Substitutions in a nanobody against a zincin-like metallopeptidase toxin domain

The target is a zincin-like metallopeptidase toxin domain-containing protein from Pseudomonadota: MARANGSGQLLLPENPTVLQVKHELSHYLDFKKMGFEAYRDMGRLGREASVLERLQANRSWSAYTDAERRFSIDYVNRLRGQ

The starting nanobody, numbered sequentially along its chain, is: QVQLVESGGGLVQPGGSLRLSCVASGFTSTSAIMNWFRQAPGKEREFVAGVLLLTGITYYADSVKGRFTVSRDDAKNTVYLQMNSLKPEDTGVYYCKRYDLVTGTSLWGQGTQVTVSS

Folding the sequences together gives this model.
Amino acid sequence: MARANGSGQLLLPENPTVLQVKHELSHYLDFKKMGFEAYRDMGRLGREASVLERLQANRSWSAYTDAERRFSIDYVNRLRGQ
Amino acid sequence: QVQLVESGGGLVQPGGSLRLSCVASGFTSTSAIMNWFRQAPGKEREFVAGVLLLTGITYYADSVKGRFTVSRDDAKNTVYLQMNSLKPEDTGVYYCKRYDLVTGTSLWGQGTQVTVSS
């Protein structure tokens, strides 16, 4: 399962959905491109918000279900404390 | 042609303030992360602060929290680093880096020198 723990580890269940894979790959890419310190200091909210922005900007976003899109958005909103 | 240009560096006394600017031009997307890094002579480049351009979420290295603030002016495609309560250990070349979340590409600016000295 994907983790926003600052380590950049890629953790997936045995039979992941496409969204789960894209989510984890987004964390990995952010870690690789930003470096350890910046990625760590983004905090959980920043790391998850970055992943959501990437997912929403990709053409594949419209192909996910309404439930998947809503879950992804709601997760970040809960971290913001709305 | 895409480019990042930092400015606003200079010589300042301890306790003073500076505002750095990073002007981005030629980019067509706001799905990006802008990070500030700095490098002192003989040291590795280190992270200072950053912002997600679309949402405005900011974050900071522990060494600058409470003293430095990132802000943006989207109309000017500019990110600012307001540096207050400056210390000699803040001396270095400050770089902005843009990481595009859509294309996966990163770009560095040329840097601007900040010197904090009596």
């Amino acid at each position: 399962m994907a983790r926003a723990n600052g380590s950049g580890q890629l953790l997936l269940p045995e039979n992941p959905t496409v969204l789960q894979v894209k989510h984890e790959l987004s964390h990995y890419l952010d870690f690789k491109k930003m470096g350890f310190e910046a990625y760590r200091d983004m905090g959980r909210l920043g790391r998850e918000a970055s992943v959501l922005e990437r997912l929403q900007a990709n053409r594949s976003w419209s192909a996910y279900t309404d439930a998947e899109r809503r879950f992804s958005i709601d997760y970040v909103n809960r971290l913001r404390g709305q | 042609q895409v480019q990042l240009v930092e400015s606003g560096g200079g010589l300042v006394q301890p306790g003073g303030s500076l505002r750095l600017s990073c002007v981005a031009s030629g980019f067509t997307s706001t799905s990006a992360i802008m990070n500030w890094f700095r490098q002192a002579p003989g040291k590795e480049r280190e992270f200072v602060a950053g912002v997600l351009l679309l949402t405005g979420i900011t974050y900071y290295a522990d060494s600058v929290k409470g003293r430095f603030t990132v802000s943006r002016d989207d109309a000017k495609n500019t990110v600012y680093l307001q540096m207050n309560s400056l210390k000699p250990e803040d001396t270095g070349v400050y770089y902005c880096k843009r990481y595009d979340l859509v294309t996966g590409t990163s770009l560095w600016g040329q840097g601007t020198q900040v010197t904090v000295s009596s």

All structures here are models, and the effects on binding are estimated from them without any experimental test.

Trial 1. The starting design is the first incumbent, or best design so far. What happens when it receives I33V in CDR1, N35F nearby, and L54G and Y59R in CDR2?

Prediction: Expected affinity is about unchanged, so the incumbent stays. Binder Val33 gives up isoleucine's packing against target Met34, while the larger Phe35 reaches target Met34, Ala38 and Met42. Binder Gly54 meets target Glu53 with a backbone hydrogen bond in place of leucine's packing. Binder Arg59 leaves tyrosine's contacts with target Met34 and Asp41, lies along Met42, Leu45 and Gly46, and hydrogen-bonds to the Met42 backbone. Gains and losses may cancel.

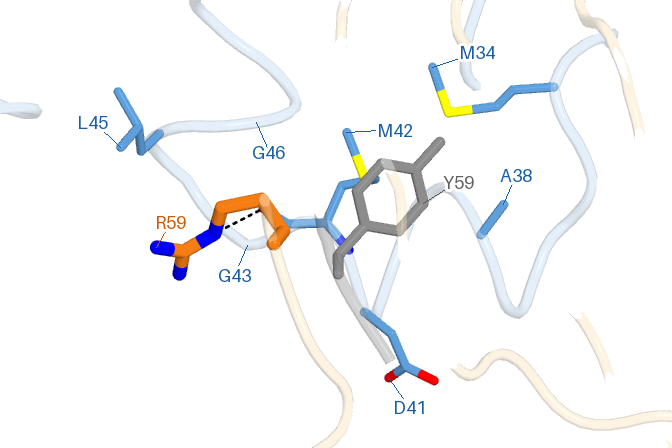
Y59R near target Met34, Asp41, Met42, Leu45 and Gly46, with the old side chain gray, the new one orange and target residues blue. The close-ups each come from a single predicted structure, whose polar contacts are dashed; the text goes by what most predictions agree on, which may be fewer bonds.

Trial 2. How does the nanobody fare with S31Y in CDR1 and Y99L in CDR3?

Prediction: The pair is expected to hurt badly, and no reliable binding pose emerges. In the incumbent, binder Ser31 only grazes target Glu53 and Ala57, while binder Tyr99 hydrogen-bonds to target Asp30 and Arg54 and rests against Asp30, Lys33 and Met34. Leucine cannot make those side-chain bonds, and tyrosine may crowd position 31, but this trial cannot separate the two effects.

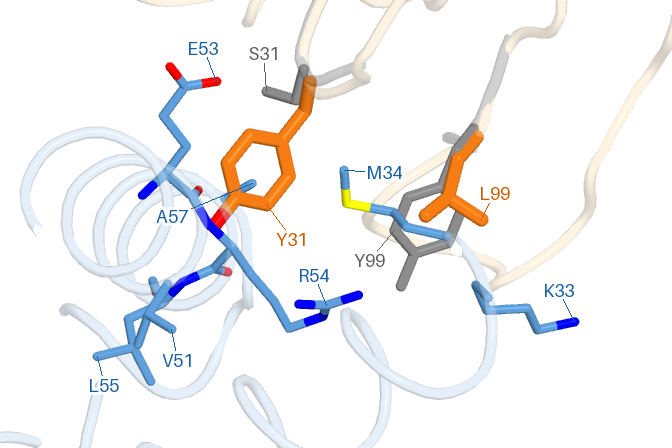
Y99L and S31Y, overlaid on the incumbent's pose, near target Lys33, Met34, Glu53, Arg54 and Ala57.

Trial 3. What does L54W do in CDR2?

Prediction: The variant is expected to be a weaker binder. Binder Leu54 lies against target Glu53, but with tryptophan the nanobody adopts another pose, in which the ring meets target Val21. A bulky aromatic group may be a poor fit beside the glutamate.

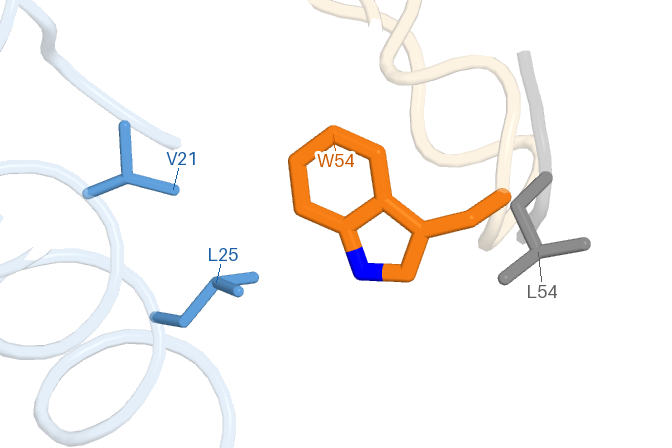
L54W near target Val21 and Leu25, with the earlier binder overlaid on the variant's pose.

Trial 4. What does L54K do at the same position?

Prediction: Predicted affinity rises, and this becomes the incumbent. Binder Lys54 keeps the packing against target Glu53. Binder Ser31 now touches and hydrogen-bonds to that glutamate, while binder Thr55 loses its bond to it. A flexible, positive side chain plausibly suits an acidic neighbor, although the model shows no salt bridge.

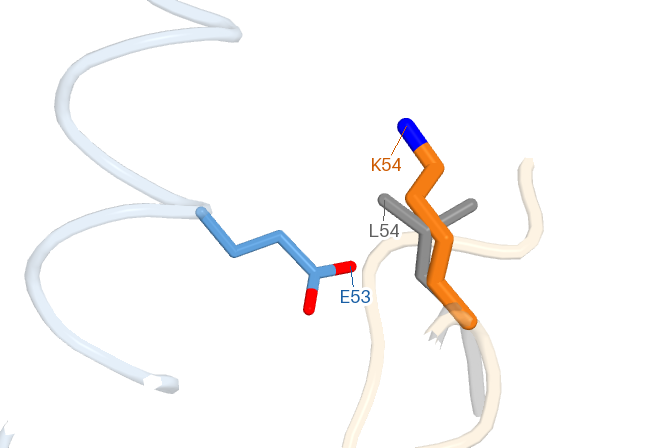
L54K beside target Glu53.

Trial 5. With Lys54 in place, what follows from Y99L and G104N in CDR3?

Prediction: Together they are expected to help, and both are carried forward. Binder Leu99 retains contact with target Lys33 but drops tyrosine's bonds to Asp30 and Arg54. Binder Asn104 keeps glycine's backbone bond to target Lys33 and adds a hydrogen bond to target Arg54, which loses its bond to the binder's Leu101 backbone. Asparagine may take over part of tyrosine's polar role, though neither substitution is isolated. Y99L can evidently be accommodated, which casts suspicion on S31Y in trial 2.

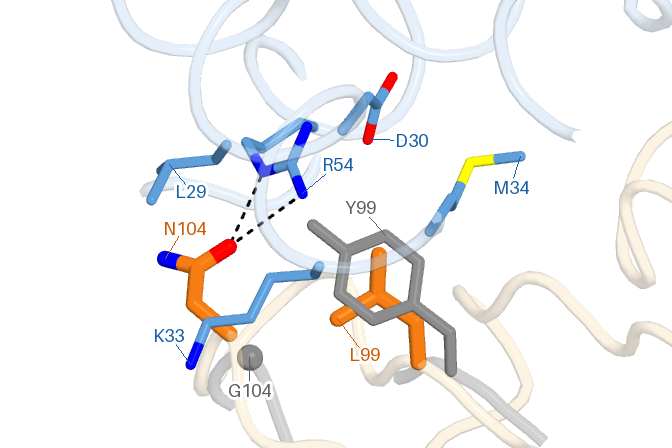
Y99L and G104N near target Asp30, Lys33, Met34 and Arg54.

Trial 6. What is the effect of L101F in CDR3?

Prediction: It is predicted to be tolerated, with no clear gain, and is not kept. Like leucine, binder Phe101 lies against target Glu53 and Arg54, and it also reaches Ser50 and forms a backbone bond to Asn58. Binder Thr55 gains bonds to target Glu53 as Ser31 loses its hold there, so the new contacts may simply replace old ones.

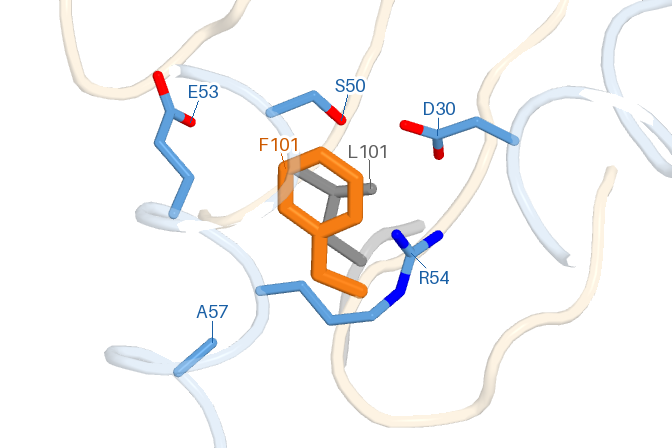
L101F near target Ser50, Glu53, Arg54 and Ala57.

Trial 7. How does S106F, further along CDR3, compare with the incumbent?

Prediction: Predicted affinity stays about level, and the incumbent stands. Binder Ser106 has no consistent partner, whereas phenylalanine reaches target Lys33. A ring can rest against lysine's hydrocarbon stem, but this apparently peripheral contact seems to add little.

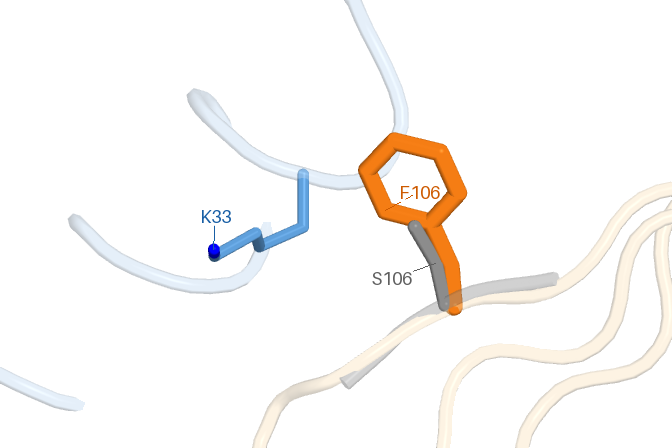
S106F beside target Lys33.

Trial 8. What if T55L in CDR2 accompanies L101F?

Prediction: No appreciable change in affinity is expected, and neither is kept. Binder Thr55 only brushes target Glu53 and Arg80. Leucine covers target Ala49, Leu52 and Glu53 and makes a backbone bond to Glu53, while binder Phe101 repeats its trial 6 contacts. Elsewhere, binder Phe47 loses its backbone bond to target Glu37 and binder Tyr59 leaves target Met34, perhaps offsetting the added packing.

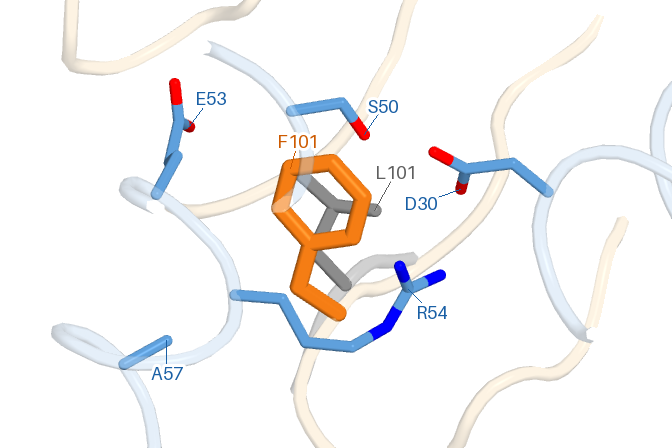
L101F, one of this trial's substitutions, near target Ser50, Glu53, Arg54 and Ala57.

Trial 9. What comes of L52W in CDR2?

Prediction: Predicted affinity falls sharply, and the variant has no dependable pose. Binder Leu52 sits against Ala49 and Ser50 on a target helix. These small residues let the binder come close to the helix backbone, which probably leaves too little room for tryptophan.

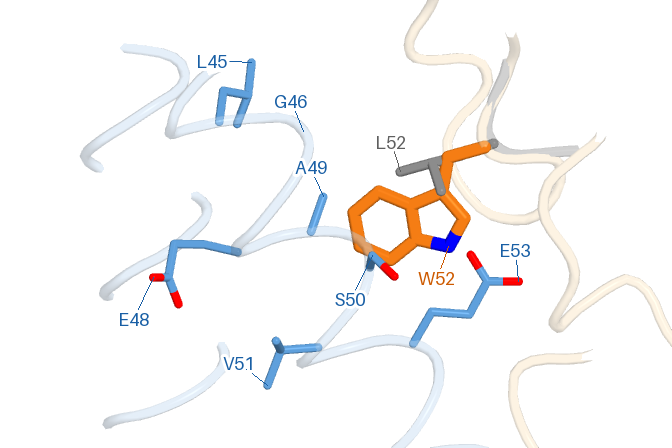
L52W, overlaid on the incumbent's pose, near target Gly46, Ala49, Ser50 and Glu53.

Trial 10. How do I33A in CDR1 and the reversion N104G in CDR3 affect binding?

Prediction: The combination is predicted to be very damaging. Binder Ala33 scarcely reaches target Met34, against which isoleucine packed. Binder Gly104 loses asparagine's bonds to target Lys33 and Arg54, and the backbone bond that returns between binder Leu101 and target Arg54 apparently does not compensate. Either substitution could be responsible, though the lost bonds suggest that Leu99 needs Asn104 nearby.

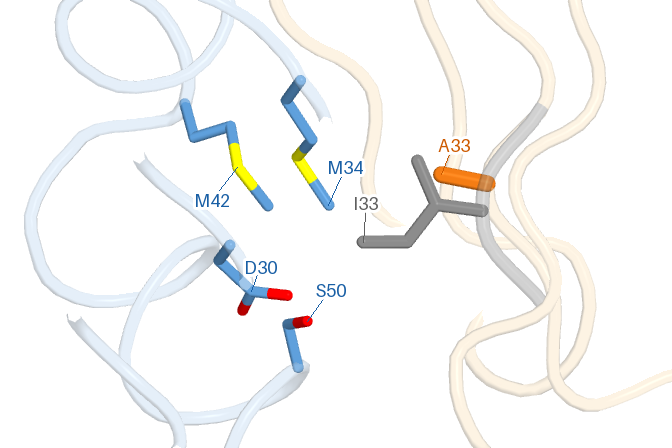
I33A near target Asp30, Met34, Met42 and Ser50.

Trial 11. What does L99S do in CDR3?

Prediction: A much weaker binder is expected. Binder Leu99 rests against target Lys33, which serine hardly touches, and framework Phe47 loses its backbone bond to target Glu37. Since both tyrosine and leucine can serve here, position 99 probably needs enough nonpolar bulk to cover the lysine's stem.

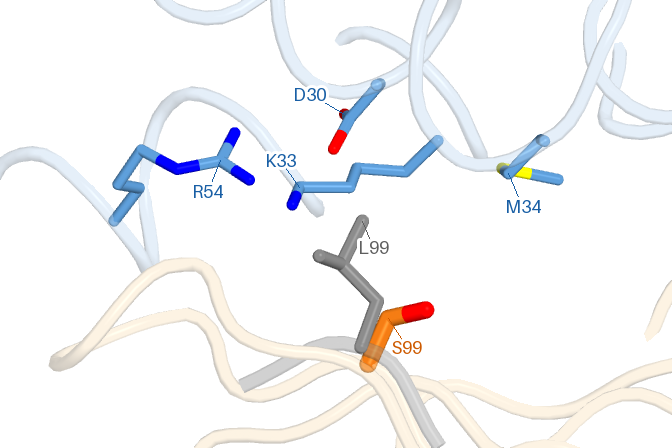
L99S near target Asp30, Lys33, Met34 and Arg54.

Trial 12. What results from L52I and I57R in CDR2 together with L99F and L101F in CDR3?

Prediction: Predicted affinity decreases, and the nanobody docks differently. Binder residue 52 moves from target Ala49 and Ser50 to Asp41 and Met42. Binder residue 57 leaves target Leu45 to form salt bridges with Glu37 and Asp41, close to the like charge of Arg40. Binder Phe99 now meets target Ala49, Ser50 and Glu53, and Phe101 meets Met42, Leu45 and Gly46. The salt bridges do not appear to repay the loss of the earlier fit, and no single substitution can be blamed.

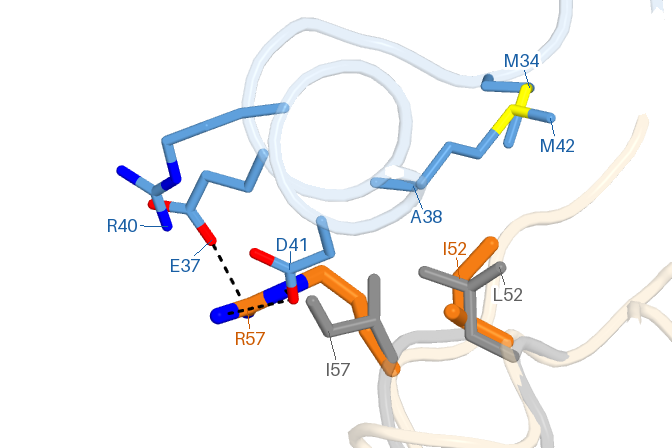
I57R and L52I near target Glu37, Arg40, Asp41 and Met42, with the earlier binder overlaid on the variant's pose.

Trial 13. What about S31Y in CDR1, I57K and Y59S in CDR2, and V102I in CDR3?

Prediction: This set is expected to hurt severely, leaving no credible pose. It removes the binder's Ser31 hydroxyl, which bonds to target Glu53, and its Tyr59 ring, which covers target Met34, Asp41 and Met42. It also puts a charge where binder Ile57 meets target Leu45, and enlarges binder Val102, which skims target Ala57. S31Y again accompanies a large predicted loss, but other causes are plausible.

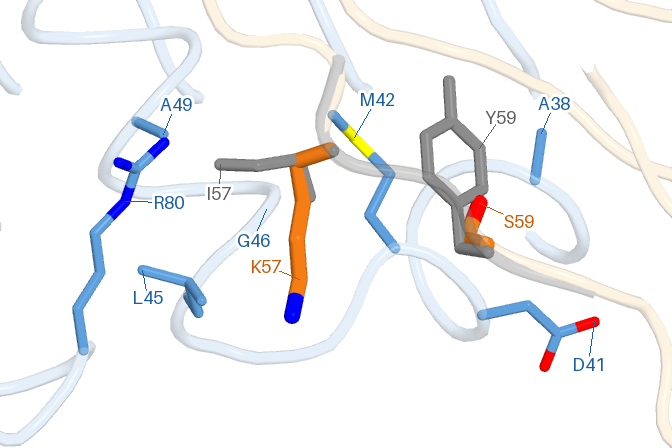
Y59S and I57K, overlaid on the incumbent's pose, near target Asp41, Met42, Leu45 and Ala49.

Trial 14. What happens with I33A in CDR1, T55L and I57V in CDR2, and L101F in CDR3?

Prediction: Predicted affinity increases, and all four enter the new incumbent. Binder Ala33 again has little contact with target Met34, but Phe101 now reaches that methionine as well as Glu53 and Arg54. Binder Leu55 covers target Ala49, Leu52 and Glu53, with backbone bonds to Glu53 and Arg80. Binder Val57 adds target Ala49 to the Leu45 contact. The backbones of binder Ala32, Leu53 and Lys54 also gain bonds to target Glu53, while Tyr59 leaves target Met34 and Asp41.

T55L and L101F made no clear difference in trial 8, so I33A, I57V or both seem to let the loops settle more closely. The result also points toward N104G as the main liability in trial 10.

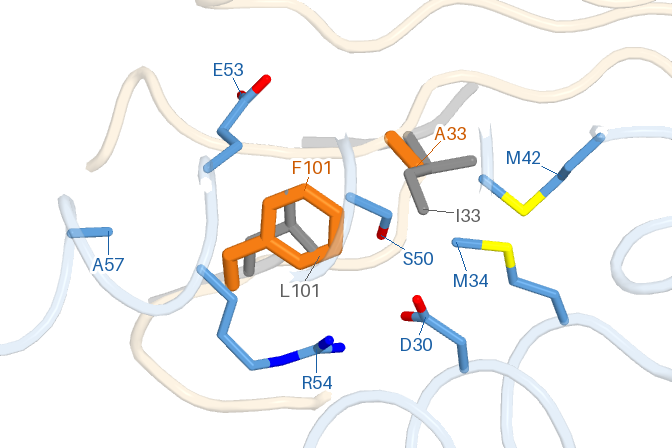
L101F and I33A near target Met34, Ser50, Glu53 and Arg54.

Trial 15. How does the new incumbent respond to L52F in CDR2?

Prediction: The substitution is expected to hurt and is not kept. Binder Phe52 retains leucine's contacts with target Ala49 and Ser50 and extends to Met42 and Gly46. Binder Ala33 gains contact with target Met34, but Phe101 loses it. The larger ring may disturb its neighbors' fit, consistent with the result for tryptophan.

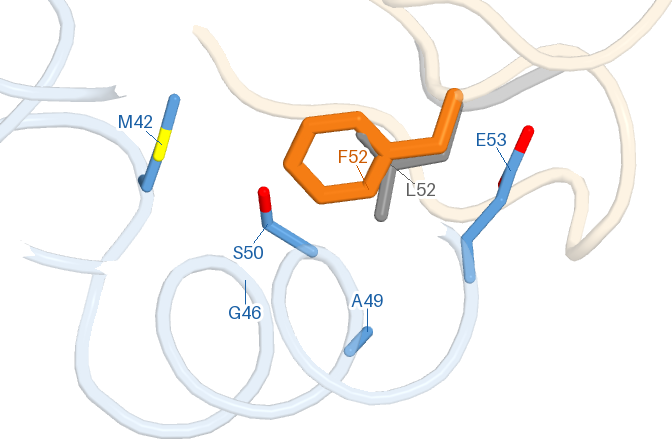
L52F near target Met42, Gly46, Ala49 and Ser50.

Trial 16. What do L52P in CDR2 and F101L in CDR3 do together?

Prediction: Predicted affinity falls, so the incumbent remains. Binder Pro52 touches target Ala49 and Glu53 but leaves Ser50. Binder Leu101 regains a backbone bond to target Arg54 but does not reach Met34. Binder Ser31 and Ala32 both lose their bonds to target Glu53. Proline may distort the region that holds this glutamate, though the two substitutions are not separated.

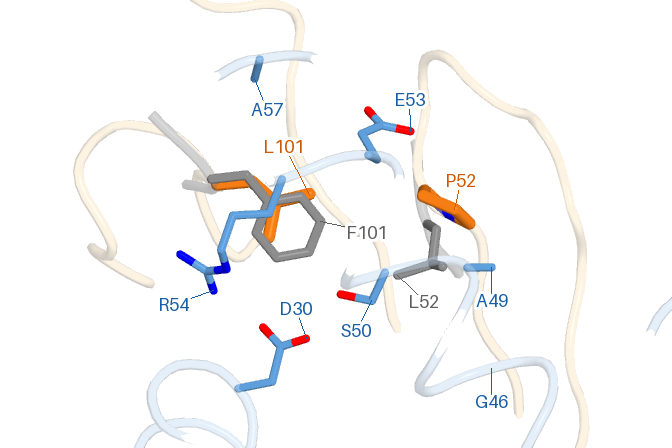
F101L and L52P near target Ala49, Ser50, Glu53 and Arg54.

The best design overall comes from trial 14. It carries I33A, L54K, T55L, I57V, Y99L, L101F and G104N, has a confidently modeled interface, and is predicted to bind much more strongly than the start: QVQLVESGGGLVQPGGSLRLSCVASGFTSTSAAMNWFRQAPGKEREFVAGVLLKLGVTYYADSVKGRFTVSRDDAKNTVYLQMNSLKPEDTGVYYCKRLDFVTNTSLWGQGTQVTVSS

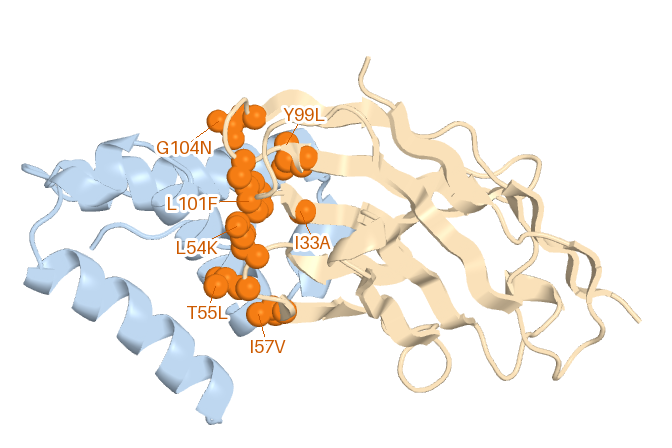
The final complex, with the target pale blue, the binder pale orange and side chains that differ from the start shown as orange spheres.

The predictions favor a binder that surrounds target Glu53 with hydrogen bonds, from Ser31 and the backbone at positions 32 and 53 to 55, with a flexible, positive Lys54 alongside. Against the helical surface at target Leu45, Ala49, Ser50 and Leu52, they favor modest aliphatic side chains: the binder's Leu52, Leu55 and Val57.

Around target Lys33, Met34 and Arg54, the favored combination is nonpolar bulk at binder positions 99 and 101 with hydrogen bonding from Lys97 and Asn104. Phe101 reaches the methionine in the design that also has the small Ala33. Binder Phe47 and Tyr59 supply aromatic packing against the target's stretch from Glu37 to Met42.

The predictions argue most directly against large aromatic rings at binder position 52, tryptophan at 54 and serine at 99. Tyrosine at 31, proline at 52, a positive charge at 57 and a return to glycine at 104 are also suspect, though each was tried only alongside other substitutions. Added contacts alone are often not enough to raise predicted affinity, so a larger side chain is best judged by what its neighbors keep.